User: The target is the cell division protein SepF from Eubacteriales: MEDNLDWEEPLTLEDVADLPRYQAESFSDAPELIQWVRKEEPFVLSVEDMPSEISRRIVDFLCGAVFLAGGRIRRLTMDHFLITPPED

The starting antibody Fv is: VH: EVQLVQSGAEVKKPGESLKISCKGSGYSFSRFYLGWVRQMPGKGLEWMGIIHPAVSYIMYSPSFQGQVTISADKSITTAYLQWSSLKASDTAMYYCARRLNSRTIKAYDLWGQGTLVTVSS VL: DIVMTQTPLSSPVTLGQPASISCRSSQSLVDFDGDNFLSWLQQRPGQPPRLLIYEASNRFSGVPDRFSGSGAGTDFTLKISRVEAEDVGVYYCMQTLDRPYTFGGGTKVEIK

This is the structural model for those sequences.
């Protein structure tokens, strides 16, 4: 998964606290996550309190959508990911 | 206390470069979007682009892409707008503004005093 | 680009009387979650813009209660219930749903 390969300077949740946060609950969130990616603004995905199998599937789905859109996804914590759109 | 303070007015000739500044104080500068807005003399407001200093994310309006550079220096809590070659049409007032960004709020709640840039032969 | 159209261009108003400013967008400003990304700004003569209303209807901190926002989707209204001398200036609507963010052309409120 490419999100682990793109680590840059460490960012904390506090550093991005002003960014929108999406709390995922199940794979049925996938259509809405696509709309968030299409907005082309940075946001944070949270998968906290989810079974690891389901959270892995959501993250893998999102990685694909973000890659297609030209953006980036990177892990912030065990359960949080930063999604950034392509730069102009 | 919480404020954005911009650099002073500039008078320039076409073809010259320019870098104007916007210093944030009284808040956690790097954790908020900061945008630039142009107001040409006697005209309305135009959004130029934004930067999120902590994330190092920059986005430009298509009308300004390639025309200006937006940057920030977190260590001195300052954002910049710069031109490599000014045109007379760049004559305007330039504002910086902080954007709150959350799931339900995207609003510019704090504005600098403006920097008047005059470009004339 | 989302086009924002304000009416009227100029609103001369007698002190103490109401003023109403309309803003129409070329496409809906509602995001997936049902929120309207429309702000109202005030620019007094010689001053920078100031936030009045965010997300269509929420009054920003320190803004007098005579200012109110309403509307959804593509049609929005800013109302000043009793215009005071300090309310003279140009009012802008601004959308922050999609880039580039765009402003209405402005409405000048003046005392007649």
């Amino acid at each position: 998964m490419e999100d682990n390969l793109d680590w840059e300077e460490p960012l904390t949740l506090e550093d991005v606290a002003d960014l929108p946060r999406y709390q995922a609950e199940s794979f049925s969130d996938a259509p809405e996550l696509i709309q968030w990616v299409r907005k082309e603004e940075p946001f944070v995905l949270s998968v906290e309190d989810m079974p690891s199998e389901i959270s892995r599937r959501i993250v893998d789905f999102l990685c694909g959508a973000v890659f297609l859109a030209g953006g980036r996804i990177r892990r912030l914590t065990m359960d949080h990911f930063l999604i950034t759109p392509p730069e102009d | 206390e919480v404020q954005l303070v911009q650099s002073g007015a500039e008078v320039k000739k076409p073809g010259e470069s320019l870098k104007i500044s916007c210093k944030g104080s009284g808040y956690s500068f790097s954790r908020f979007y900061l945008g630039w807005v142009r107001q040409m003399p006697g005209k309305g407001l135009e959004w130029m682009g934004i930067i999120h200093p902590a994330v190092s994310y920059i986005m430009y309006s298509p009308s300004f892409q390639g025309q200006v550079t937006i940057s920030a220096d977190k260590s001195i809590t300052t954002a910049y707008l710069q031109w490599s070659s000014l045109k007379a049409s760049d004559t305007a007032m330039y504002y910086c503004a902080r954007r709150l960004n959350s799931r339900t709020i995207k609003a510019y709640d704090l504005w600098g005093q403006g920097t008047l840039v005059t470009v004339s032969s | 680009d989302i086009v924002m159209t304000q009416t009227p261009l100029s609103s001369p108003v007698t002190l103490g009387q109401p003023a109403s400013i309309s803003c129409r967008s070329s496409q809906s400003l509602v995001d997936f979650d049902g929120d309207n990304f429309l702000s109202w700004l005030q620019q007094r003569p010689g001053q920078p813009p100031r936030l009045l209303i965010y997300e269509a209807s929420n009054r920003f901190s320190g803004v007098p209660d005579r200012f109110s926002g309403s509307g959804a989707g593509t049609d929005f209204t800013l109302k000043i219930s009793r215009v005071e001398a300090e309310d003279v200036g140009v009012y802008y609507c601004m959308q922050t749903l999609d880039r580039p963010y765009t402003f209405g052309g402005g409405t000048k409120v003046e005392i007649k």

Where do they meet?

Model: The site is largely acidic. Target E14, D15, D18, E41 and D88 all meet the antibody, as do the basic K39 and nonpolar residues including L19, P20, W36 and P42. Heavy-chain loops supply most of the contact, and numbering is sequential along each chain. Every structure and outcome here is computed, and none rests on a binding measurement.

User: What does heavy-chain V55D do to the starting design?

Model: Predicted binding is greatly reduced. In CDR-H2, valine lightly brushes target V16, L19, L82 and T84, whereas the aspartate candidate cannot be placed reliably. A charge is probably costly beside this mostly nonpolar patch.

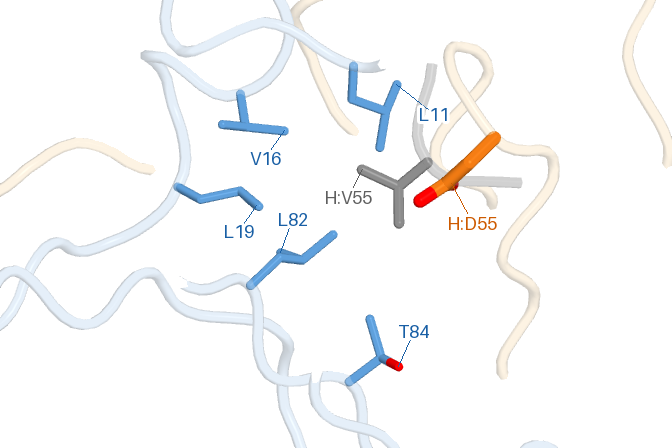
Heavy-chain V55D is overlaid on the earlier pose, with the old side chain gray, the new one orange and target residues, including V16, L19 and L82, blue. In every panel, a dashed line is a polar contact in that particular model; the text goes by what most predictions agree on, which may be fewer bonds.

User: What about heavy-chain N101S?

Model: The predicted effect is negative. This CDR-H3 asparagine rests against target P20, and its backbone hydrogen-bonds to target D18. With serine the binding geometry is uncertain; the shorter side chain may support that arrangement less well.

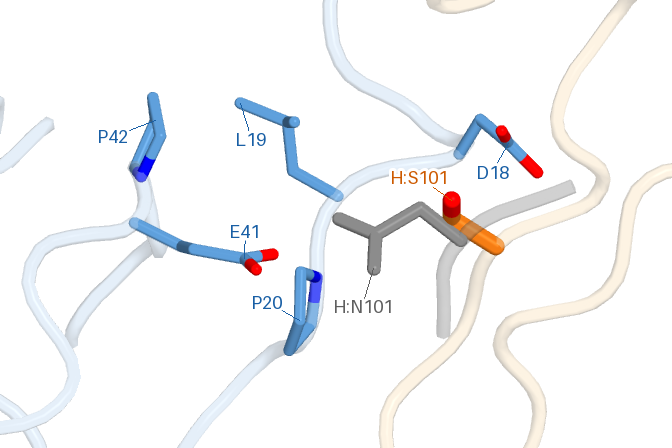
Heavy-chain N101S is overlaid on the earlier pose near target D18 and P20.

User: And heavy-chain R103N?

Model: Predicted binding is improved, and this candidate becomes the running best. In CDR-H3, arginine lies against target W36; asparagine instead meets target P20 and hydrogen-bonds to the backbone of target R21. The short amide seems well suited to that backbone, although heavy-chain R31 loses its salt bridge to target D15.

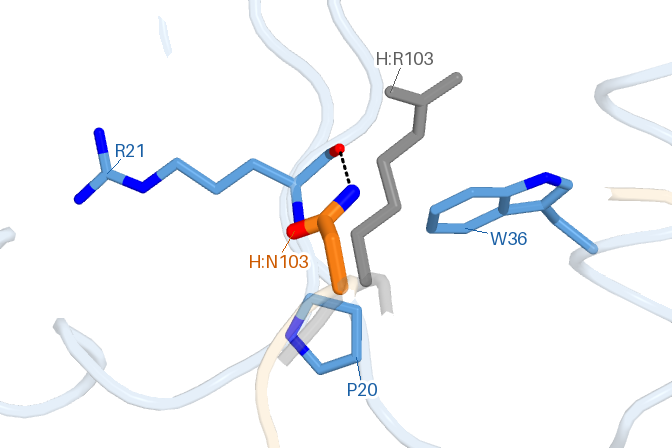
Heavy-chain R103N is shown with target P20, R21 and W36.

User: With that change in place, how does heavy-chain N101I fare?

Model: It is computed to be strongly unfavorable. Asparagine still contacts target P20 in the running best, but isoleucine yields no dependable arrangement. Its branched, nonpolar side chain may fit the loop poorly.

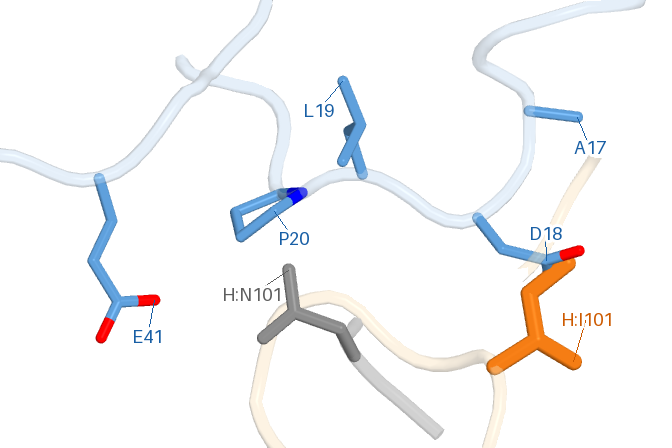
Heavy-chain N101I is overlaid on the earlier pose near target D18, L19 and P20.

User: What happens with light-chain D31K?

Model: Predicted binding is reduced. The CDR-L1 aspartate forms a salt bridge with target K39. Lysine would plausibly turn that attraction into repulsion, though this candidate's placement is uncertain.

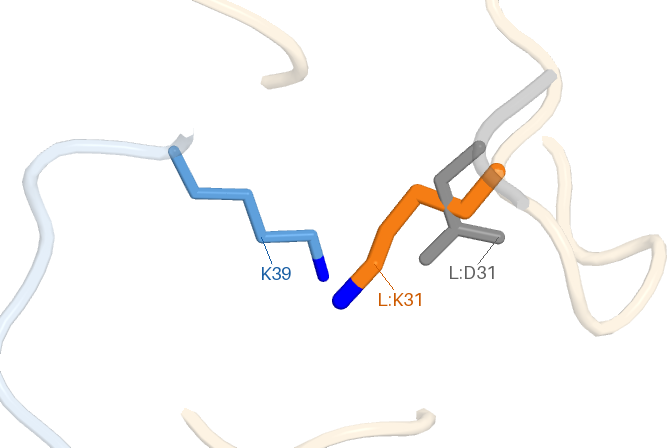
Light-chain D31K is overlaid on the earlier pose beside target K39.

User: How about heavy-chain N103I?

Model: The predicted effect is strongly negative. Asparagine touches target P20 and bonds to the backbone of target R21, while isoleucine gives no trustworthy complex. Its side chain cannot form a hydrogen bond, which may account for part of the loss.

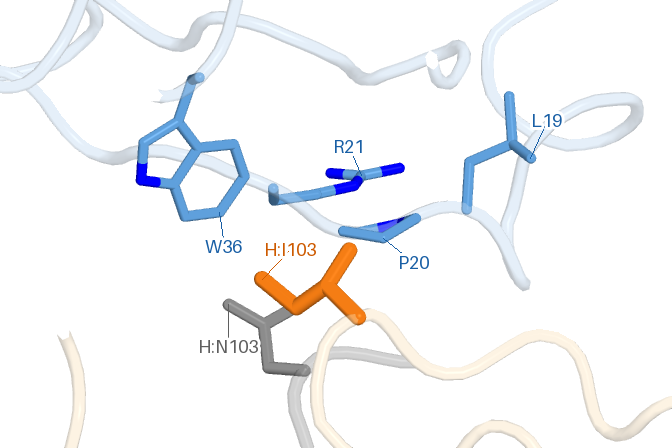
Heavy-chain N103I is overlaid on the earlier pose near target P20, R21 and W36.

User: What does heavy-chain V55Q do?

Model: Predicted binding is sharply reduced. Valine sits against target L82 in the running best, and the glutamine candidate has no well-defined placement. Together with the aspartate result, this suggests that the patch disfavors polar side chains, even uncharged ones.

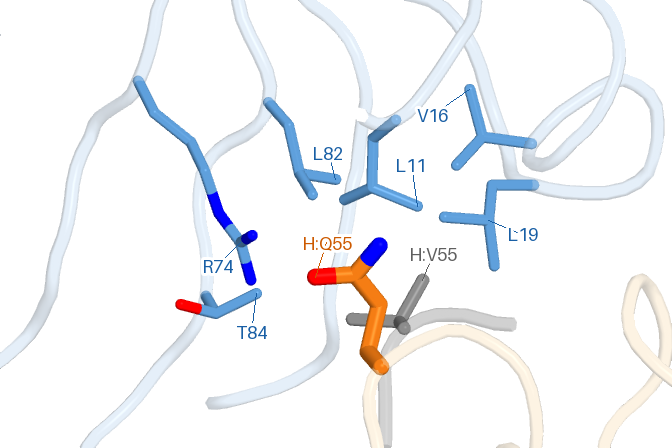
Heavy-chain V55Q is overlaid on the earlier pose near target L11, L19 and L82.

User: And heavy-chain R31Y?

Model: This change is computed to be highly unfavorable. The CDR-H1 arginine lies along target E14 and D15, forming a salt bridge with E14. Tyrosine's contacts cannot be assigned with confidence, but a neutral ring probably suits this acidic pair less than a flexible, positive side chain.

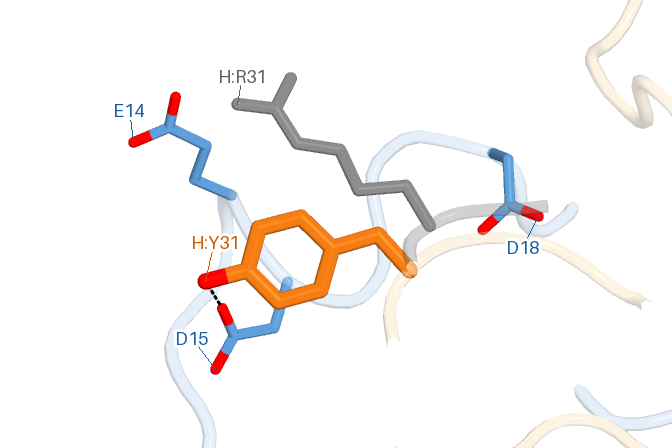
Heavy-chain R31Y is shown with target E14, D15 and D18.

User: What is the effect of heavy-chain R99L?

Model: Predicted binding is greatly improved, so it joins heavy-chain R103N in the running best. The CDR-H3 arginine forms a salt bridge with target E41, whereas leucine makes no consistent target contact. Heavy-chain Y33 also loses touch with target P42. The contacts do not explain the gain; leucine might help the loop adopt a better shape.

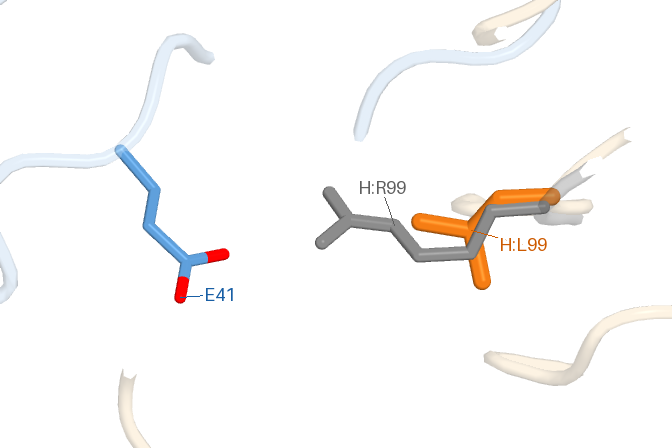
Heavy-chain R99L is shown with target E41.

User: On that background, what about heavy-chain N101T?

Model: Its predicted effect is negative. Threonine trades asparagine's contact with target P20 for a hydrogen bond to the backbone of target D18, and heavy-chain Q65 loses contact with target D88. The new bond apparently does not repay the lost packing.

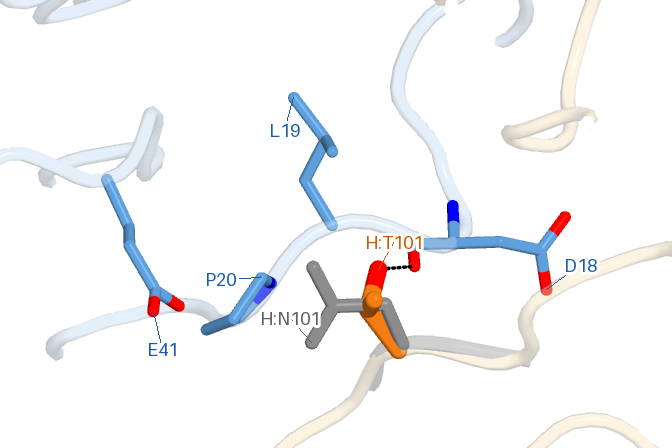
Heavy-chain N101T is shown with target D18, L19 and P20.

User: How does heavy-chain S102E compare?

Model: It is computed to be very unfavorable. This CDR-H3 serine grazes target D18, L19 and P20, while glutamate holds no lasting contact. Heavy-chain Y57 gains a hydrogen bond to the backbone of target E40, but heavy-chain Y57, M59 and N101 lose their packing against target E87, D88 and P20, respectively. A larger, negative side chain near target D18 may shift the interface.

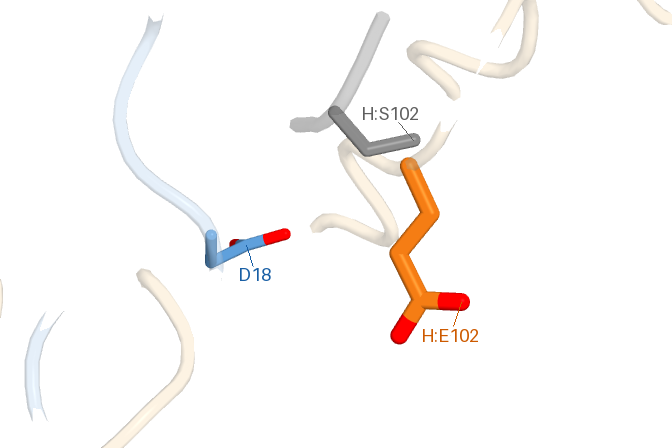
Heavy-chain S102E is shown near target D18, with the previous binder overlaid on the new pose.

User: What happens with heavy-chain V55I?

Model: The predicted effect is positive, and the change is carried into the running best. Where valine contacts target L82, isoleucine also reaches target L11 and P42. Its extra carbon probably fills the nonpolar patch better, without the polarity of aspartate or glutamine.

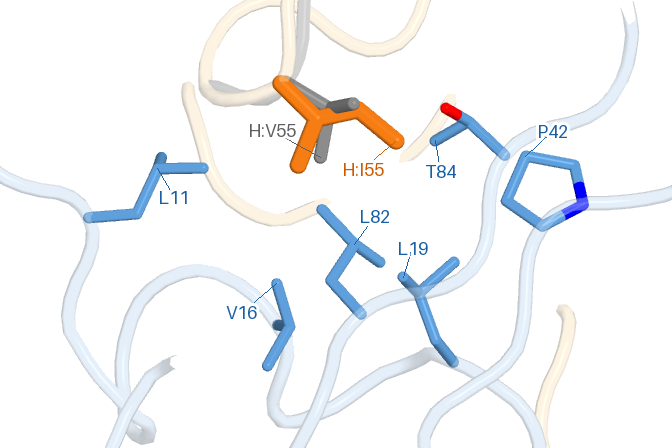
Heavy-chain V55I is shown with target L11, P42 and L82.

User: And heavy-chain F32P?

Model: Predicted binding is reduced. In CDR-H1, phenylalanine presses against target D18, which proline only skims. Light-chain R99 also loses its hydrogen bond to the backbone of target E40. Proline offers less surface and restricts the backbone, and either could contribute.

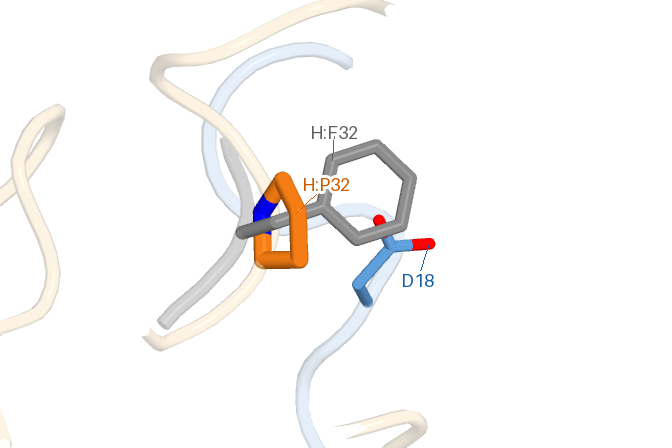
Heavy-chain F32P is shown with target D18.

User: What does heavy-chain S30G do?

Model: Predicted binding is essentially unchanged, and the running best keeps serine. This CDR-H1 residue has no persistent target contact, and glycine only just reaches target D15. The side chain seems to contribute little.

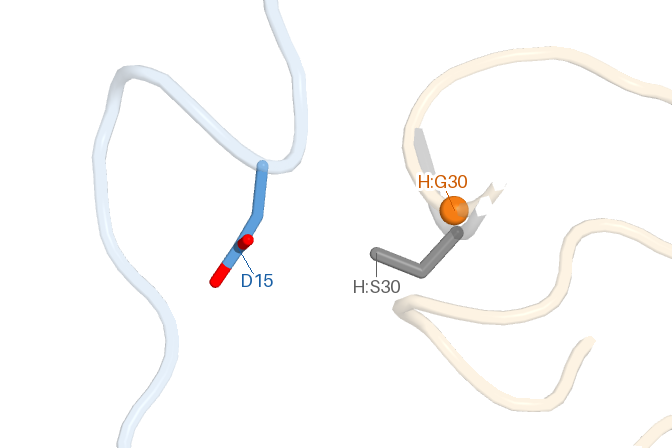
Heavy-chain S30G is shown with target D15.

User: How about light-chain R99Y?

Model: The change is computed to be unfavorable. In CDR-L3, arginine hydrogen-bonds to the backbone of target E40; tyrosine leans on target E41 instead. That contact probably cannot replace a hydrogen bond and a positive charge beside an acidic loop.

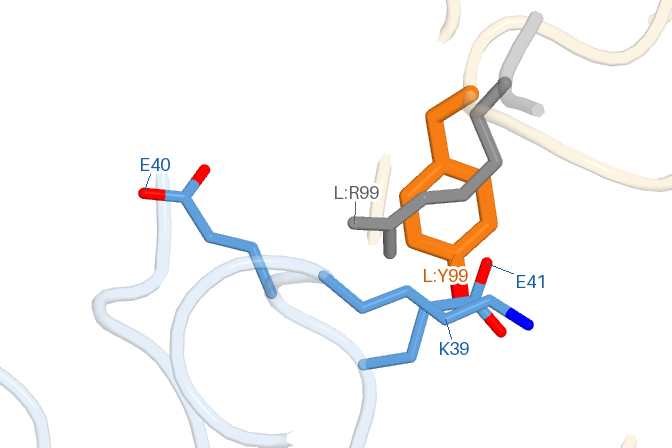
Light-chain R99Y is shown with target K39, E40 and E41.

User: What is the effect of heavy-chain Y33R?

Model: Predicted binding is greatly reduced. The CDR-H1 tyrosine rests on target L19, and the arginine candidate settles into no reliable position. An aromatic ring likely covers that leucine better than a charged side chain does.

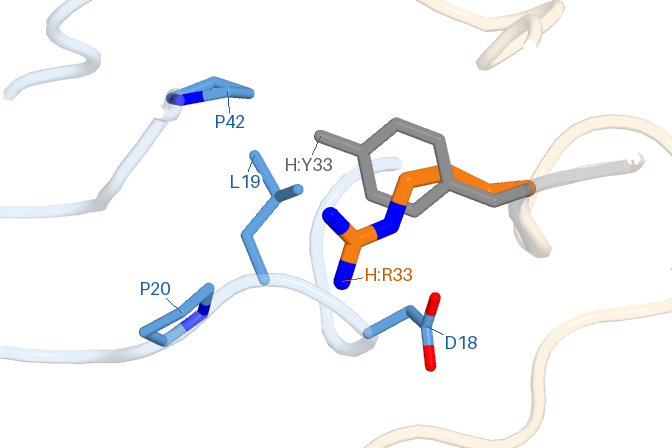
Heavy-chain Y33R is overlaid on the earlier pose near target L19 and P42.

User: Which candidate is best overall?

Model: The one carrying heavy-chain V55I/R99L/R103N. Its predicted binding is greatly improved over the start, and its interface is modelled with confidence. Its sequence is: VH: EVQLVQSGAEVKKPGESLKISCKGSGYSFSRFYLGWVRQMPGKGLEWMGIIHPAISYIMYSPSFQGQVTISADKSITTAYLQWSSLKASDTAMYYCARLLNSNTIKAYDLWGQGTLVTVSS VL: DIVMTQTPLSSPVTLGQPASISCRSSQSLVDFDGDNFLSWLQQRPGQPPRLLIYEASNRFSGVPDRFSGSGAGTDFTLKISRVEAEDVGVYYCMQTLDRPYTFGGGTKVEIK

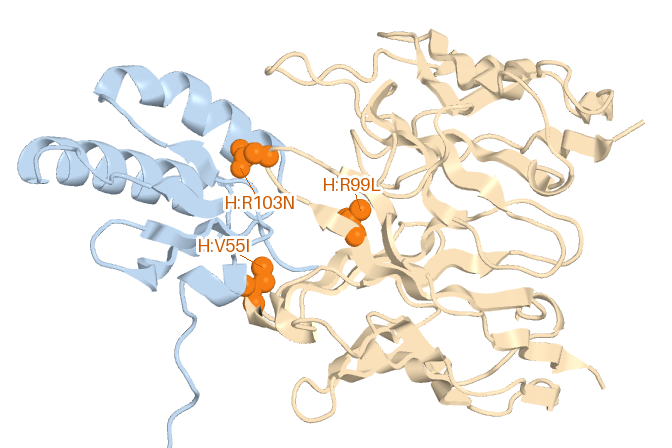
The whole final complex is shown with the target pale blue, the binder pale orange and side chains that differ from the start as orange spheres.

User: What does this target want from a binder?

Model: The predictions favor nonpolar packing on the hydrophobic parts of this acidic site: heavy-chain I55 against target L11, P42 and L82, and the heavy-chain Y33 ring against target L19. They favor short amides at heavy-chain 101 and 103, both against target P20, with the latter bonding to the backbone of target R21. Heavy-chain F32 adds contact with target D18. Heavy-chain Y57 covers target P42 and P85, and light-chain F32 meets target W36 and K39, though no candidate tests these two rings.

The preferred charge depends on position. Arginine is favored at heavy-chain 31, near target E14 and D15, and at light-chain 99, beside target E40. Aspartate is preferred to lysine at light-chain 31. Yet leucine is favored at heavy-chain 99 even though it gives up a salt bridge.

The predictions argue against polar side chains at heavy-chain 55, glutamate at heavy-chain 102, proline at heavy-chain 32 and arginine at heavy-chain 33, and against replacing either CDR-H3 asparagine.